The starting design is a three-helix minibinder of 93 residues, aimed at the competence protein ComEA from Gammaproteobacteria, a family of proteins known for binding DNA during its uptake. Every pose and every verdict on binding here is computed, and none has been measured at the bench.

Target sequence: MKKTITAIATSLIFTFSIPAFAEPSTSHNKVNVNQATAEQLNESLSGVGPKIAMEIVNHRETHGPYKTMECLDEVKYVGSSLLEKNKDKISFK

Starting design: SEEEAEALDDALSSIEDIYDEIIDELEADEEHPEENLRIAESLLRDAQRLYRIAYRMAVRLGDKNLIRYTNLLFSYIARRLTRIIEANEEALQ

The two are predicted to dock like this:
């Protein structure tokens, strides 16, 4: 029955997926915070869970594209510790 | 309504925090693989129920950001729980 448990969990993943929203992962060393989806941010940046990923996307939609790390620091729940951890993974272009 | 959307957002954020805490504890426990499997399977079933409720509410509210967050959150939860199940099944072999 252990293989059945694995199959059930895999089916739940497919049920939760939205193919139209989920872009396939494109392997890049950096993630463009002005173009990435919330899913790409969640997958690529350390310590960026679903809520923070959503806040990054929502903030750029309401306040325009990010130009600097200081712009990102203004995002709700995004602090300097999180940004320092990810600075080598973040691009603006 | 705006009040209902805020309530759902708060509930989803709370679900994220709760699941992250429980999943972190399951990931750290290498001594109780059978218990970890039982808990992870129960959490997956609960997540499926929560997803259906949250998704219907988000769609009823017509809030595109809540729909995105709901789908991202529960895909994330399912991915993490599936990794826990696989790791603990391997430990029991």
């Amino acid at each position: 029955m252990k293989k059945t448990i694995t199959a059930i969990a895999t089916s739940l993943i497919f049920t939760f997926s939205i193919p139209a929203f989920a872009e396939p992962s494109t392997s890049h060393n950096k993630v463009n915070v002005n173009q990435a989806t919330a899913e790409q941010l969640n997958e690529s940046l350390s310590g960026v869970g679903p809520k923070i990923a959503m806040e990054i996307v929502n903030h750029r939609e309401t306040h325009g594209p990010y130009k600097t790390m200081e712009c990102l620091d203004e995002v709700k729940y995004v602090g300097s510790s999180l940004l320092e951890k990810n600075k080598d993974k973040i691009s603006f272009k | 309504s705006e009040e209902e959307a805020e309530a759902l957002d708060d509930a989803l954020s709370s679900i994220e925090d709760i699941y992250d805490e429980i999943i972190d504890e399951l990931e750290a426990d290498e001594e109780h693989p059978e218990e970890n499997l039982r808990i992870a399977e129960s959490l997956l079933r609960d997540a499926q129920r929560l997803y259906r409720i949250a998704y219907r509410m988000a769609v009823r509210l017509g809030d595109k950001n809540l729909i995105r967050y709901t789908n991202l959150l529960f895909s994330y939860i399912a991915r993490r729980l599936t990794r826990i199940i696989e790791a603990n099944e391997e430990a029991l072999q």

The binder's helix 3 supplies most of the interface. Its Tyr69, Leu72, Leu73 and Tyr76 all pack on the target's Pro50, with Tyr69 also covering the target's Lys51 and Met54, and Leu72 reaching Ala38, Glu39, Asn42 and Met54. On the same helix, Arg68 packs on the target's Met54 and forms a salt bridge with its Glu61, while Arg79 hydrogen-bonds to the target's Asn42. Helix 1 adds two acids at the target's Lys51: Asp9 forms a salt bridge with it, and the side chain of Glu16 hydrogen-bonds to its backbone while packing on Pro50 and Lys51. A second patch involves the target's N-terminal stretch, where the binder's Gln48 packs on Leu12, and Tyr51, Phe74 and Ala78 pack on Phe16. This design is the first template.

The first mutant carries p.Arg68Lys + p.Tyr69His + p.Leu73Ile + p.Glu89Ala, and it is a far poorer predicted binder than the template, which is kept. In the template, Arg68 pairs with the target's Glu61, Tyr69 spreads over Pro50, Lys51 and Met54, and Leu73 packs on Pro50; Glu89 has no steady contact. The model no longer places the mutant dependably, so its new contacts cannot be read. Histidine's smaller ring may cover less of the target than tyrosine's, but the four mutations are not separated.

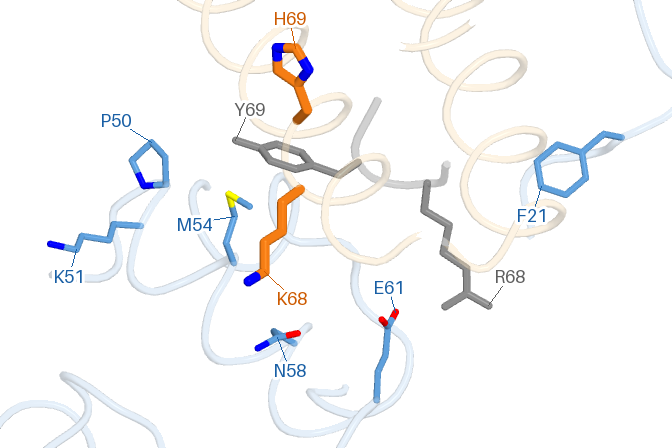
Close-up of p.Tyr69His and p.Arg68Lys, with the old side chains in gray, the new ones in orange and the target's residues, including Pro50, Lys51, Met54 and Glu61, in blue. Dashes in these pictures mark polar contacts in a single prediction; the text follows the consensus of the predictions, so the two can differ.

The next mutant is p.Gln48Asn, on helix 2. It is predicted to be harmless, neither helping nor hurting, and the template stays. Gln48 packs on the target's Leu12, and so does the asparagine, although the pose shifts. Both side chains are uncharged amides that differ only in length, which probably explains why so little changes.

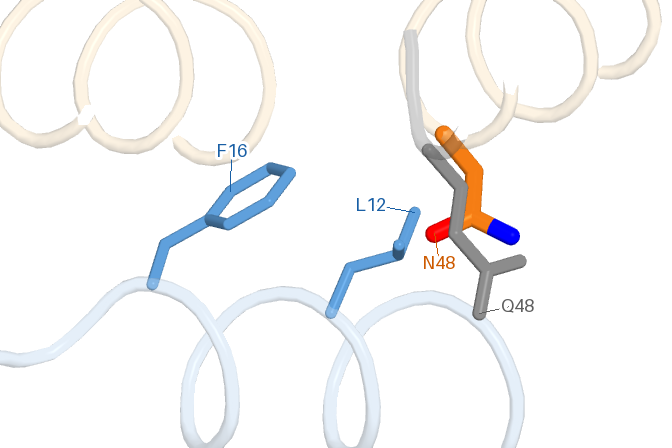
Close-up of p.Gln48Asn beside the target's Leu12 and Phe16.

On helix 1, p.Glu16Val is expected to hurt binding badly, and the template is unchanged. Glu16 packs on the target's Pro50 and Lys51, and its side chain hydrogen-bonds to the backbone of Lys51. The mutant has no dependable pose. Valine has neither a charge nor a hydrogen-bonding group in its side chain, so it cannot replace what the acid does beside a lysine, and that is the likely reason for the loss.

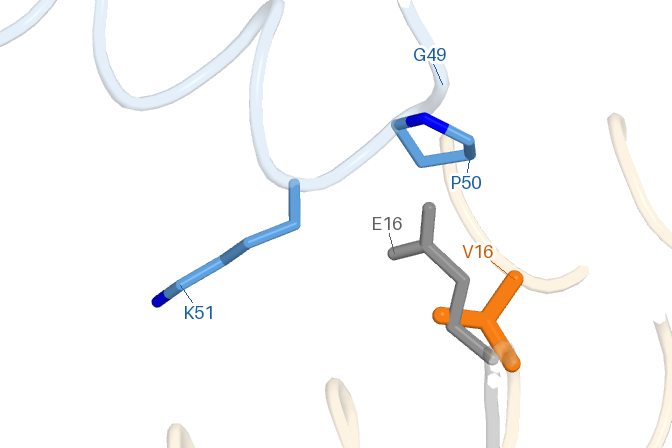
Close-up of p.Glu16Val, laid onto the earlier design's pose, near the target's Gly49, Pro50 and Lys51.

The mutant p.Leu44Ala + p.Phe74Gly + p.Tyr76Arg + p.Glu86Asp is predicted to be strongly harmful, so the template remains. Before the change, Phe74 packs on the target's Phe16 and Tyr76 on its Pro50, while Leu44 only grazes Leu12 and Glu86 makes no steady contact. Afterwards the pose is too uncertain to read. Two aromatic side chains are lost at nonpolar target residues, a plausible cause, though the mutant does not show which mutation matters most.

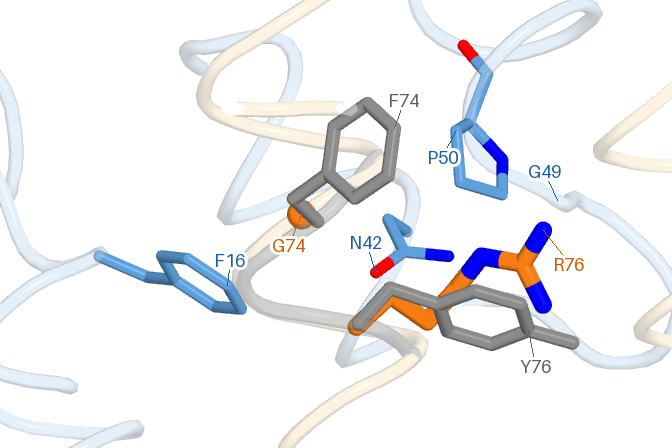
Close-up of p.Tyr76Arg and p.Phe74Gly, laid onto the earlier design's pose, with the target's Phe16, Asn42, Gly49 and Pro50.

Near the end of helix 3, p.Glu89Gln leaves predicted affinity about where it was, and the template is retained. Glu89 has no steady contact with the target. The glutamine packs on the target's Lys2 as the pose shifts, but this new contact brings no predicted gain. It lies far along the chain from the residues around Pro50 that hold most of the interface.

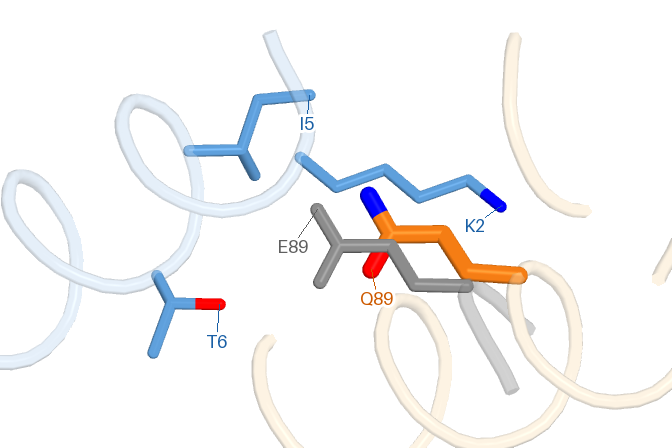
Close-up of p.Glu89Gln near the target's Lys2, Ile5 and Thr6.

With p.Arg68Glu, a single mutation on helix 3, the mutant is a better predicted binder than the template and replaces it. Arg68 packs on the target's Met54 and forms a salt bridge with its Glu61. Glu68 keeps the packing on Met54 but loses the salt bridge, and the pose shifts. Putting an acid in place of a base near the target's Glu61 would normally look unfavorable, so the listed contacts do not explain the improvement.

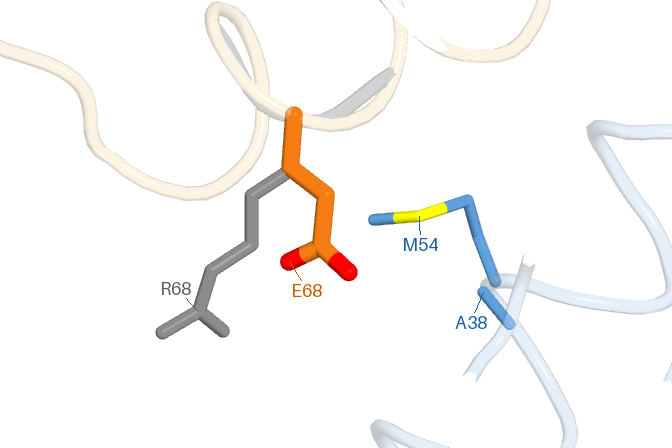
Close-up of p.Arg68Glu, with the old binder laid onto the new pose, near the target's Ala38 and Met54.

In the new template, p.Tyr69Val is predicted to diminish binding severely, and it is not carried forward. Tyr69 packs on the target's Pro50, Lys51 and Met54 together, whereas the valine mutant has no dependable pose. Because this mutation is alone, the loss can be assigned to position 69. Valine is much smaller and has no ring, so it probably cannot cover all three residues.

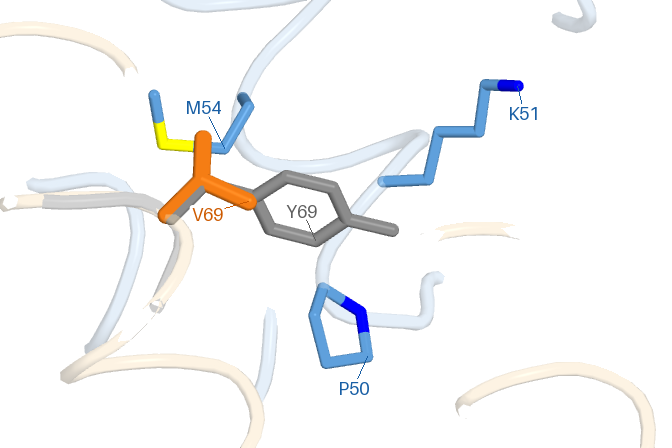
Close-up of p.Tyr69Val, laid onto the earlier design's pose, with the target's Pro50, Lys51 and Met54.

The pair p.Leu50Tyr + p.Thr70Ala is predicted to be neutral, and the template stands. Neither position has a steady contact with the target before or after the change. The pose shifts, and the binder's Ser75 stops packing on the target's Phe16. That this loss costs nothing noticeable suggests the Ser75 contact contributes little.

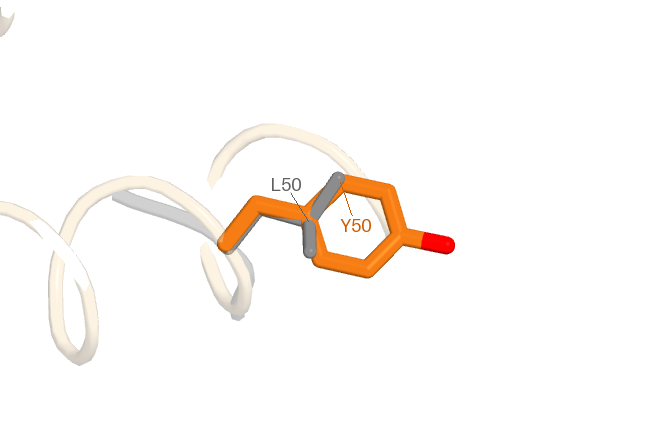
Close-up of p.Leu50Tyr, with the old binder laid onto the new pose and no target residue close enough to be drawn.

Next, p.Glu16Asp + p.Tyr76Glu is expected to hurt strongly, and the template holds. Glu16 packs on the target's Pro50 and Lys51 and hydrogen-bonds to the backbone of Lys51, while Tyr76 packs on Pro50. No dependable pose remains. Aspartate keeps the negative charge but is shorter, and glutamate places a charge where an aromatic ring met a proline; either could be responsible, and the pair does not separate them.

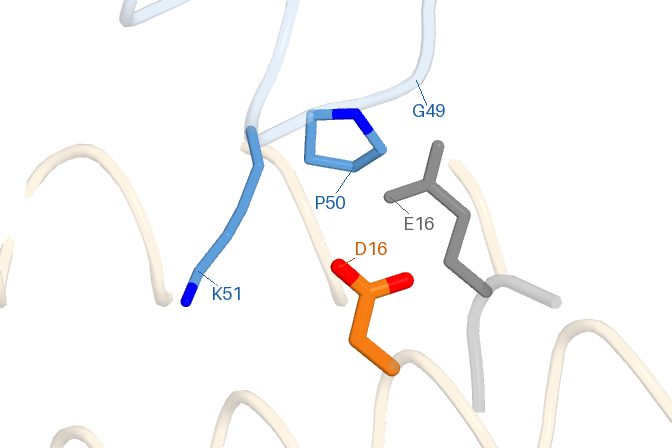
Close-up of p.Glu16Asp near the target's Gly49, Pro50 and Lys51.

Taken alone, p.Tyr76Val gives lower predicted affinity, a clear loss but not a collapse, and the template is kept. Valine still packs on the target's Pro50. Around it the pose shifts: the binder's Arg79 exchanges its hydrogen bond to the target's Asn42 for a salt bridge with Glu39, and Leu72 no longer packs on Asn42. The smaller, ringless side chain probably covers Pro50 less fully, and the new salt bridge does not make up for it.

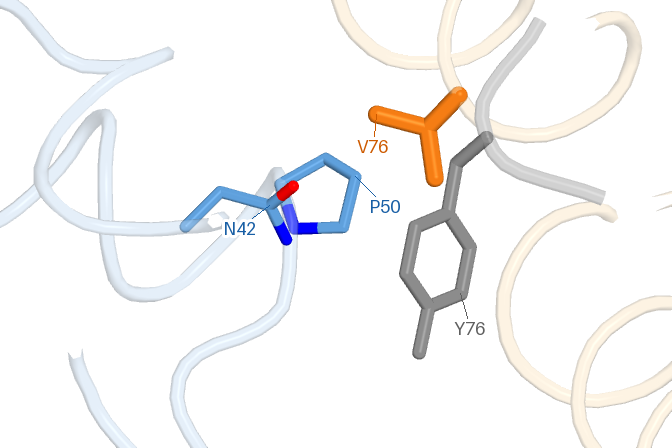
Close-up of p.Tyr76Val near the target's Asn42 and Pro50.

The mutant p.Tyr69Trp + p.Asn71Tyr + p.Ala78Ile + p.Arg79Ile is a far poorer predicted binder, and the template does not change. Tyr69 covers the target's Pro50, Lys51 and Met54, and Arg79 hydrogen-bonds to Asn42; Asn71 only brushes Phe16, and Ala78 has no steady contact. The mutant's pose is not dependable. Isoleucine cannot make the hydrogen bond that Arg79 makes, which may contribute, but the effect of tryptophan at position 69 cannot be singled out.

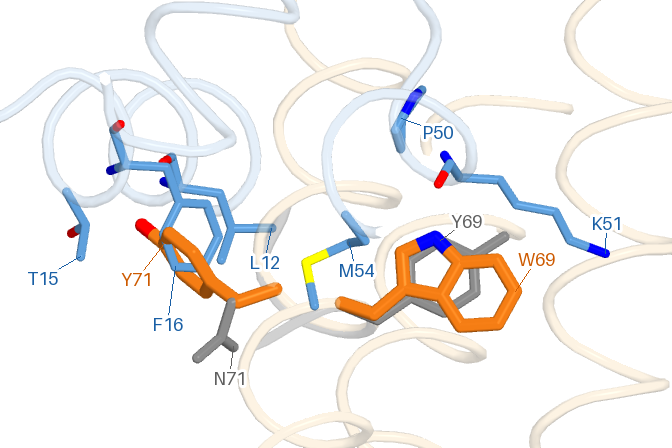
Close-up of p.Asn71Tyr and p.Tyr69Trp, laid onto the earlier design's pose, with target residues including Phe16, Pro50, Lys51 and Met54.

The mutant p.Ala54His + p.Asn65Lys is predicted to be helpful and becomes the template. Position 54, on helix 2, has no steady target contact with either residue. At position 65, on helix 3, asparagine makes only marginal contact with the target's Met54 and Asn58, whereas lysine packs on Asn58, hydrogen-bonds to it and forms a salt bridge with Glu61. A longer, positively charged side chain suits this acidic spot, so Lys65 is the likelier source of the gain, though the two mutations are not tested apart.

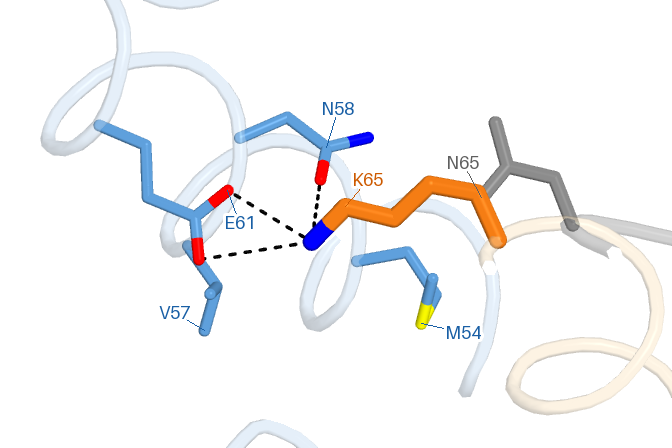
Close-up of p.Asn65Lys with the target's Met54, Val57, Asn58 and Glu61.

For p.Glu41Phe + p.Glu68Phe + p.Ser75Gly + p.Arg79Ile, predicted affinity is far lower, and the template stays in place. Phe41 still packs on the target's Ile5, as Glu41 does, and Phe68 keeps Met54 and adds Ala38. Gly75 nearly loses Phe16, and Ile79 gives up the hydrogen bond to Asn42 for packing on Phe21. Elsewhere, Tyr76 gains packing on Asn42, but Lys65 loses its salt bridge with Glu61, Glu16 its packing on Lys51, and Leu72 its packing on Ala38. The added nonpolar contacts apparently do not repay the lost polar and charged ones.

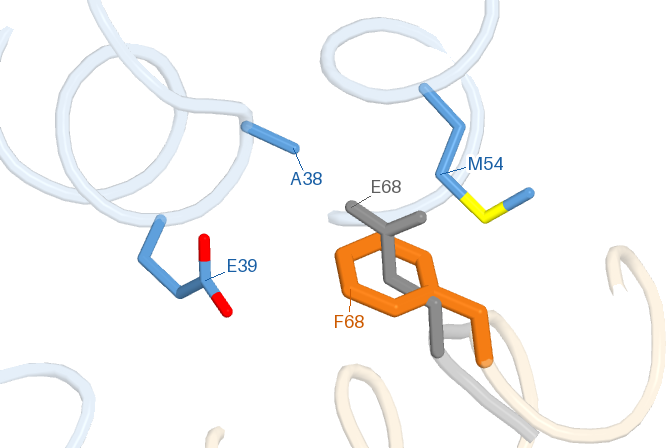
Close-up of p.Glu68Phe near the target's Ala38, Glu39 and Met54.

The mutant p.Ile18Ser + p.Ile22Lys + p.Glu35Ala + p.Leu44Arg is predicted to boost binding, and it is the new template. Positions 18, 22 and 35 have no steady target contact before or after. Leu44 packs on the target's Ile8 and Ala9, while Arg44 has no steady contact, and Glu41 also loses its packing on Ile5. The interface therefore gets smaller, and its contacts do not explain the gain. Replacing three greasy side chains with polar or charged ones may suit the binder's surface, but no single mutation can be credited.

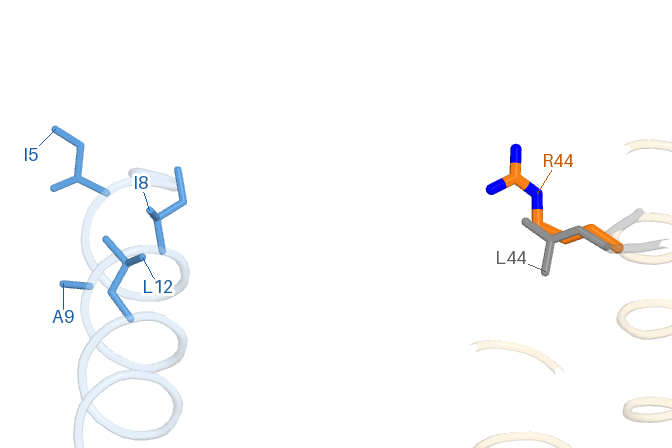
Close-up of p.Leu44Arg near the target's Ile5, Ile8, Ala9 and Leu12.

With p.Tyr69Gln + p.Arg79His, the mutant is predicted to be severely harmful, leaving the template as it was. Tyr69 packs on the target's Pro50, Lys51 and Met54, but Gln69 packs only on Met54. Arg79 hydrogen-bonds to Asn42, and His79 has no steady contact. Glutamine has no aromatic ring to spread across the site, a likely part of the loss, although the change at position 79 may add to it.

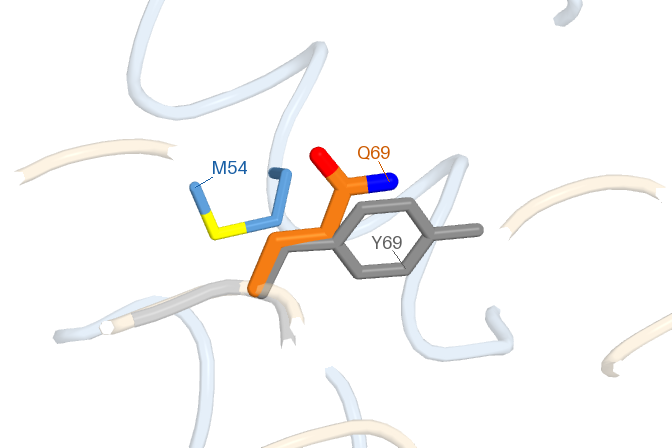
Close-up of p.Tyr69Gln, with the old binder laid onto the new pose, near the target's Met54.

The mutant p.Asp9Arg + p.Leu72Phe + p.Leu73Tyr + p.Arg79Lys is expected to hurt binding greatly, and the template is kept. Phe72 retains all of Leu72's contacts and adds Ala53, Tyr73 still packs on Pro50, and Lys79 exchanges the hydrogen bond to Asn42 for a salt bridge with Glu39. On helix 1, however, Arg9 loses the salt bridge with the target's Lys51, and Glu16 loses both its packing on Pro50 and its hydrogen bond to the backbone of Lys51. Arginine and lysine repel each other, a plausible cause within this mixed set.

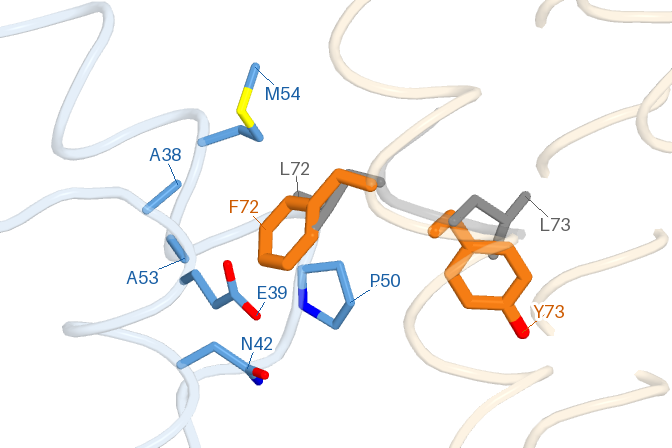
Close-up of p.Leu72Phe and p.Leu73Tyr, with the old binder laid onto the new pose, near target residues including Ala38, Asn42, Pro50 and Met54.

Finally, p.Glu16Asn is a far poorer predicted binder, and the template is retained. Glu16 packs on the target's Pro50 and Lys51 and hydrogen-bonds to the backbone of Lys51. Asn16 has only slight contact with those two residues, the hydrogen bond is gone, and the pose shifts. Asparagine is shorter and uncharged, so it is probably a weak partner for this lysine.

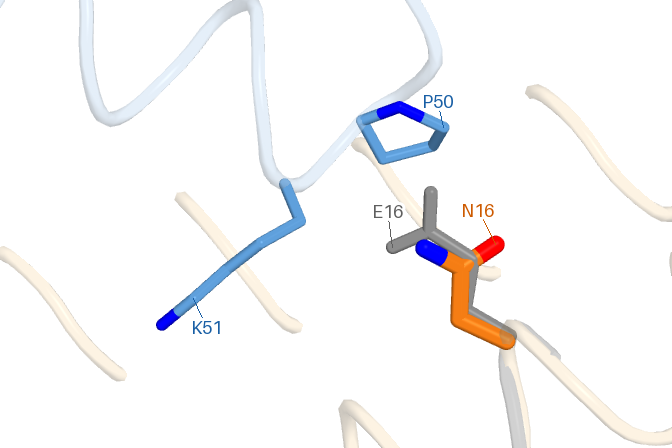
Close-up of p.Glu16Asn, with the old binder laid onto the new pose, near the target's Pro50 and Lys51.

The best design overall is therefore the template that contains p.Ile18Ser, p.Ile22Lys, p.Glu35Ala, p.Leu44Arg, p.Ala54His, p.Asn65Lys and p.Arg68Glu. It is a far better predicted binder than the starting design, and its modelled interface is confident.

Final design: SEEEAEALDDALSSIEDSYDEKIDELEADEEHPEANLRIAESLRRDAQRLYRIHYRMAVRLGDKKLIEYTNLLFSYIARRLTRIIEANEEALQ

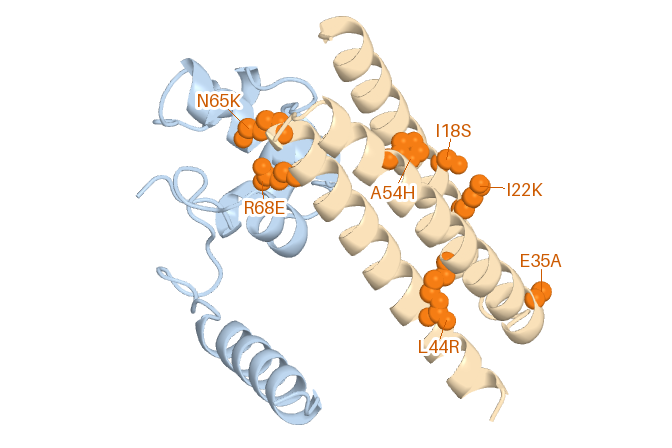
The whole final complex, with the target in pale blue, the binder in pale orange and the side chains that differ from the start shown as orange spheres.

The predictions favor a binder that centers on the target's Pro50, Lys51 and Met54. Position 69 is best left as tyrosine: valine alone is strongly harmful, and histidine, tryptophan and glutamine all appear in mutants that fare far worse. Position 16 favors glutamate, since valine and asparagine each fail alone; aspartate also fails, but only alongside a change at Tyr76. Tyr76 itself is worth keeping, as valine costs affinity even while still touching Pro50.

Around this center, the target wants charges matched to its own. Asp9 suits Lys51, and Lys65 suits Glu61 and Asn58, although neither position is tested alone. Glu68 is favored over arginine for reasons the contacts do not show, so simple charge matching is not a complete guide. Arg79 holds Asn42, and every mutant that replaces it does far worse, always with other mutations present. Leu72 and Leu73 supply nonpolar packing, and the mutants that alter them give no reason to change them.

Contacts with the target's N-terminal stretch appear less valuable. Changes at positions 48 and 89 are neutral, and the final interface does without that stretch. The predictions therefore favor protecting the tyrosines and the acids at Lys51, placing a base near Glu61, and not trading polar contacts for extra greasy surface.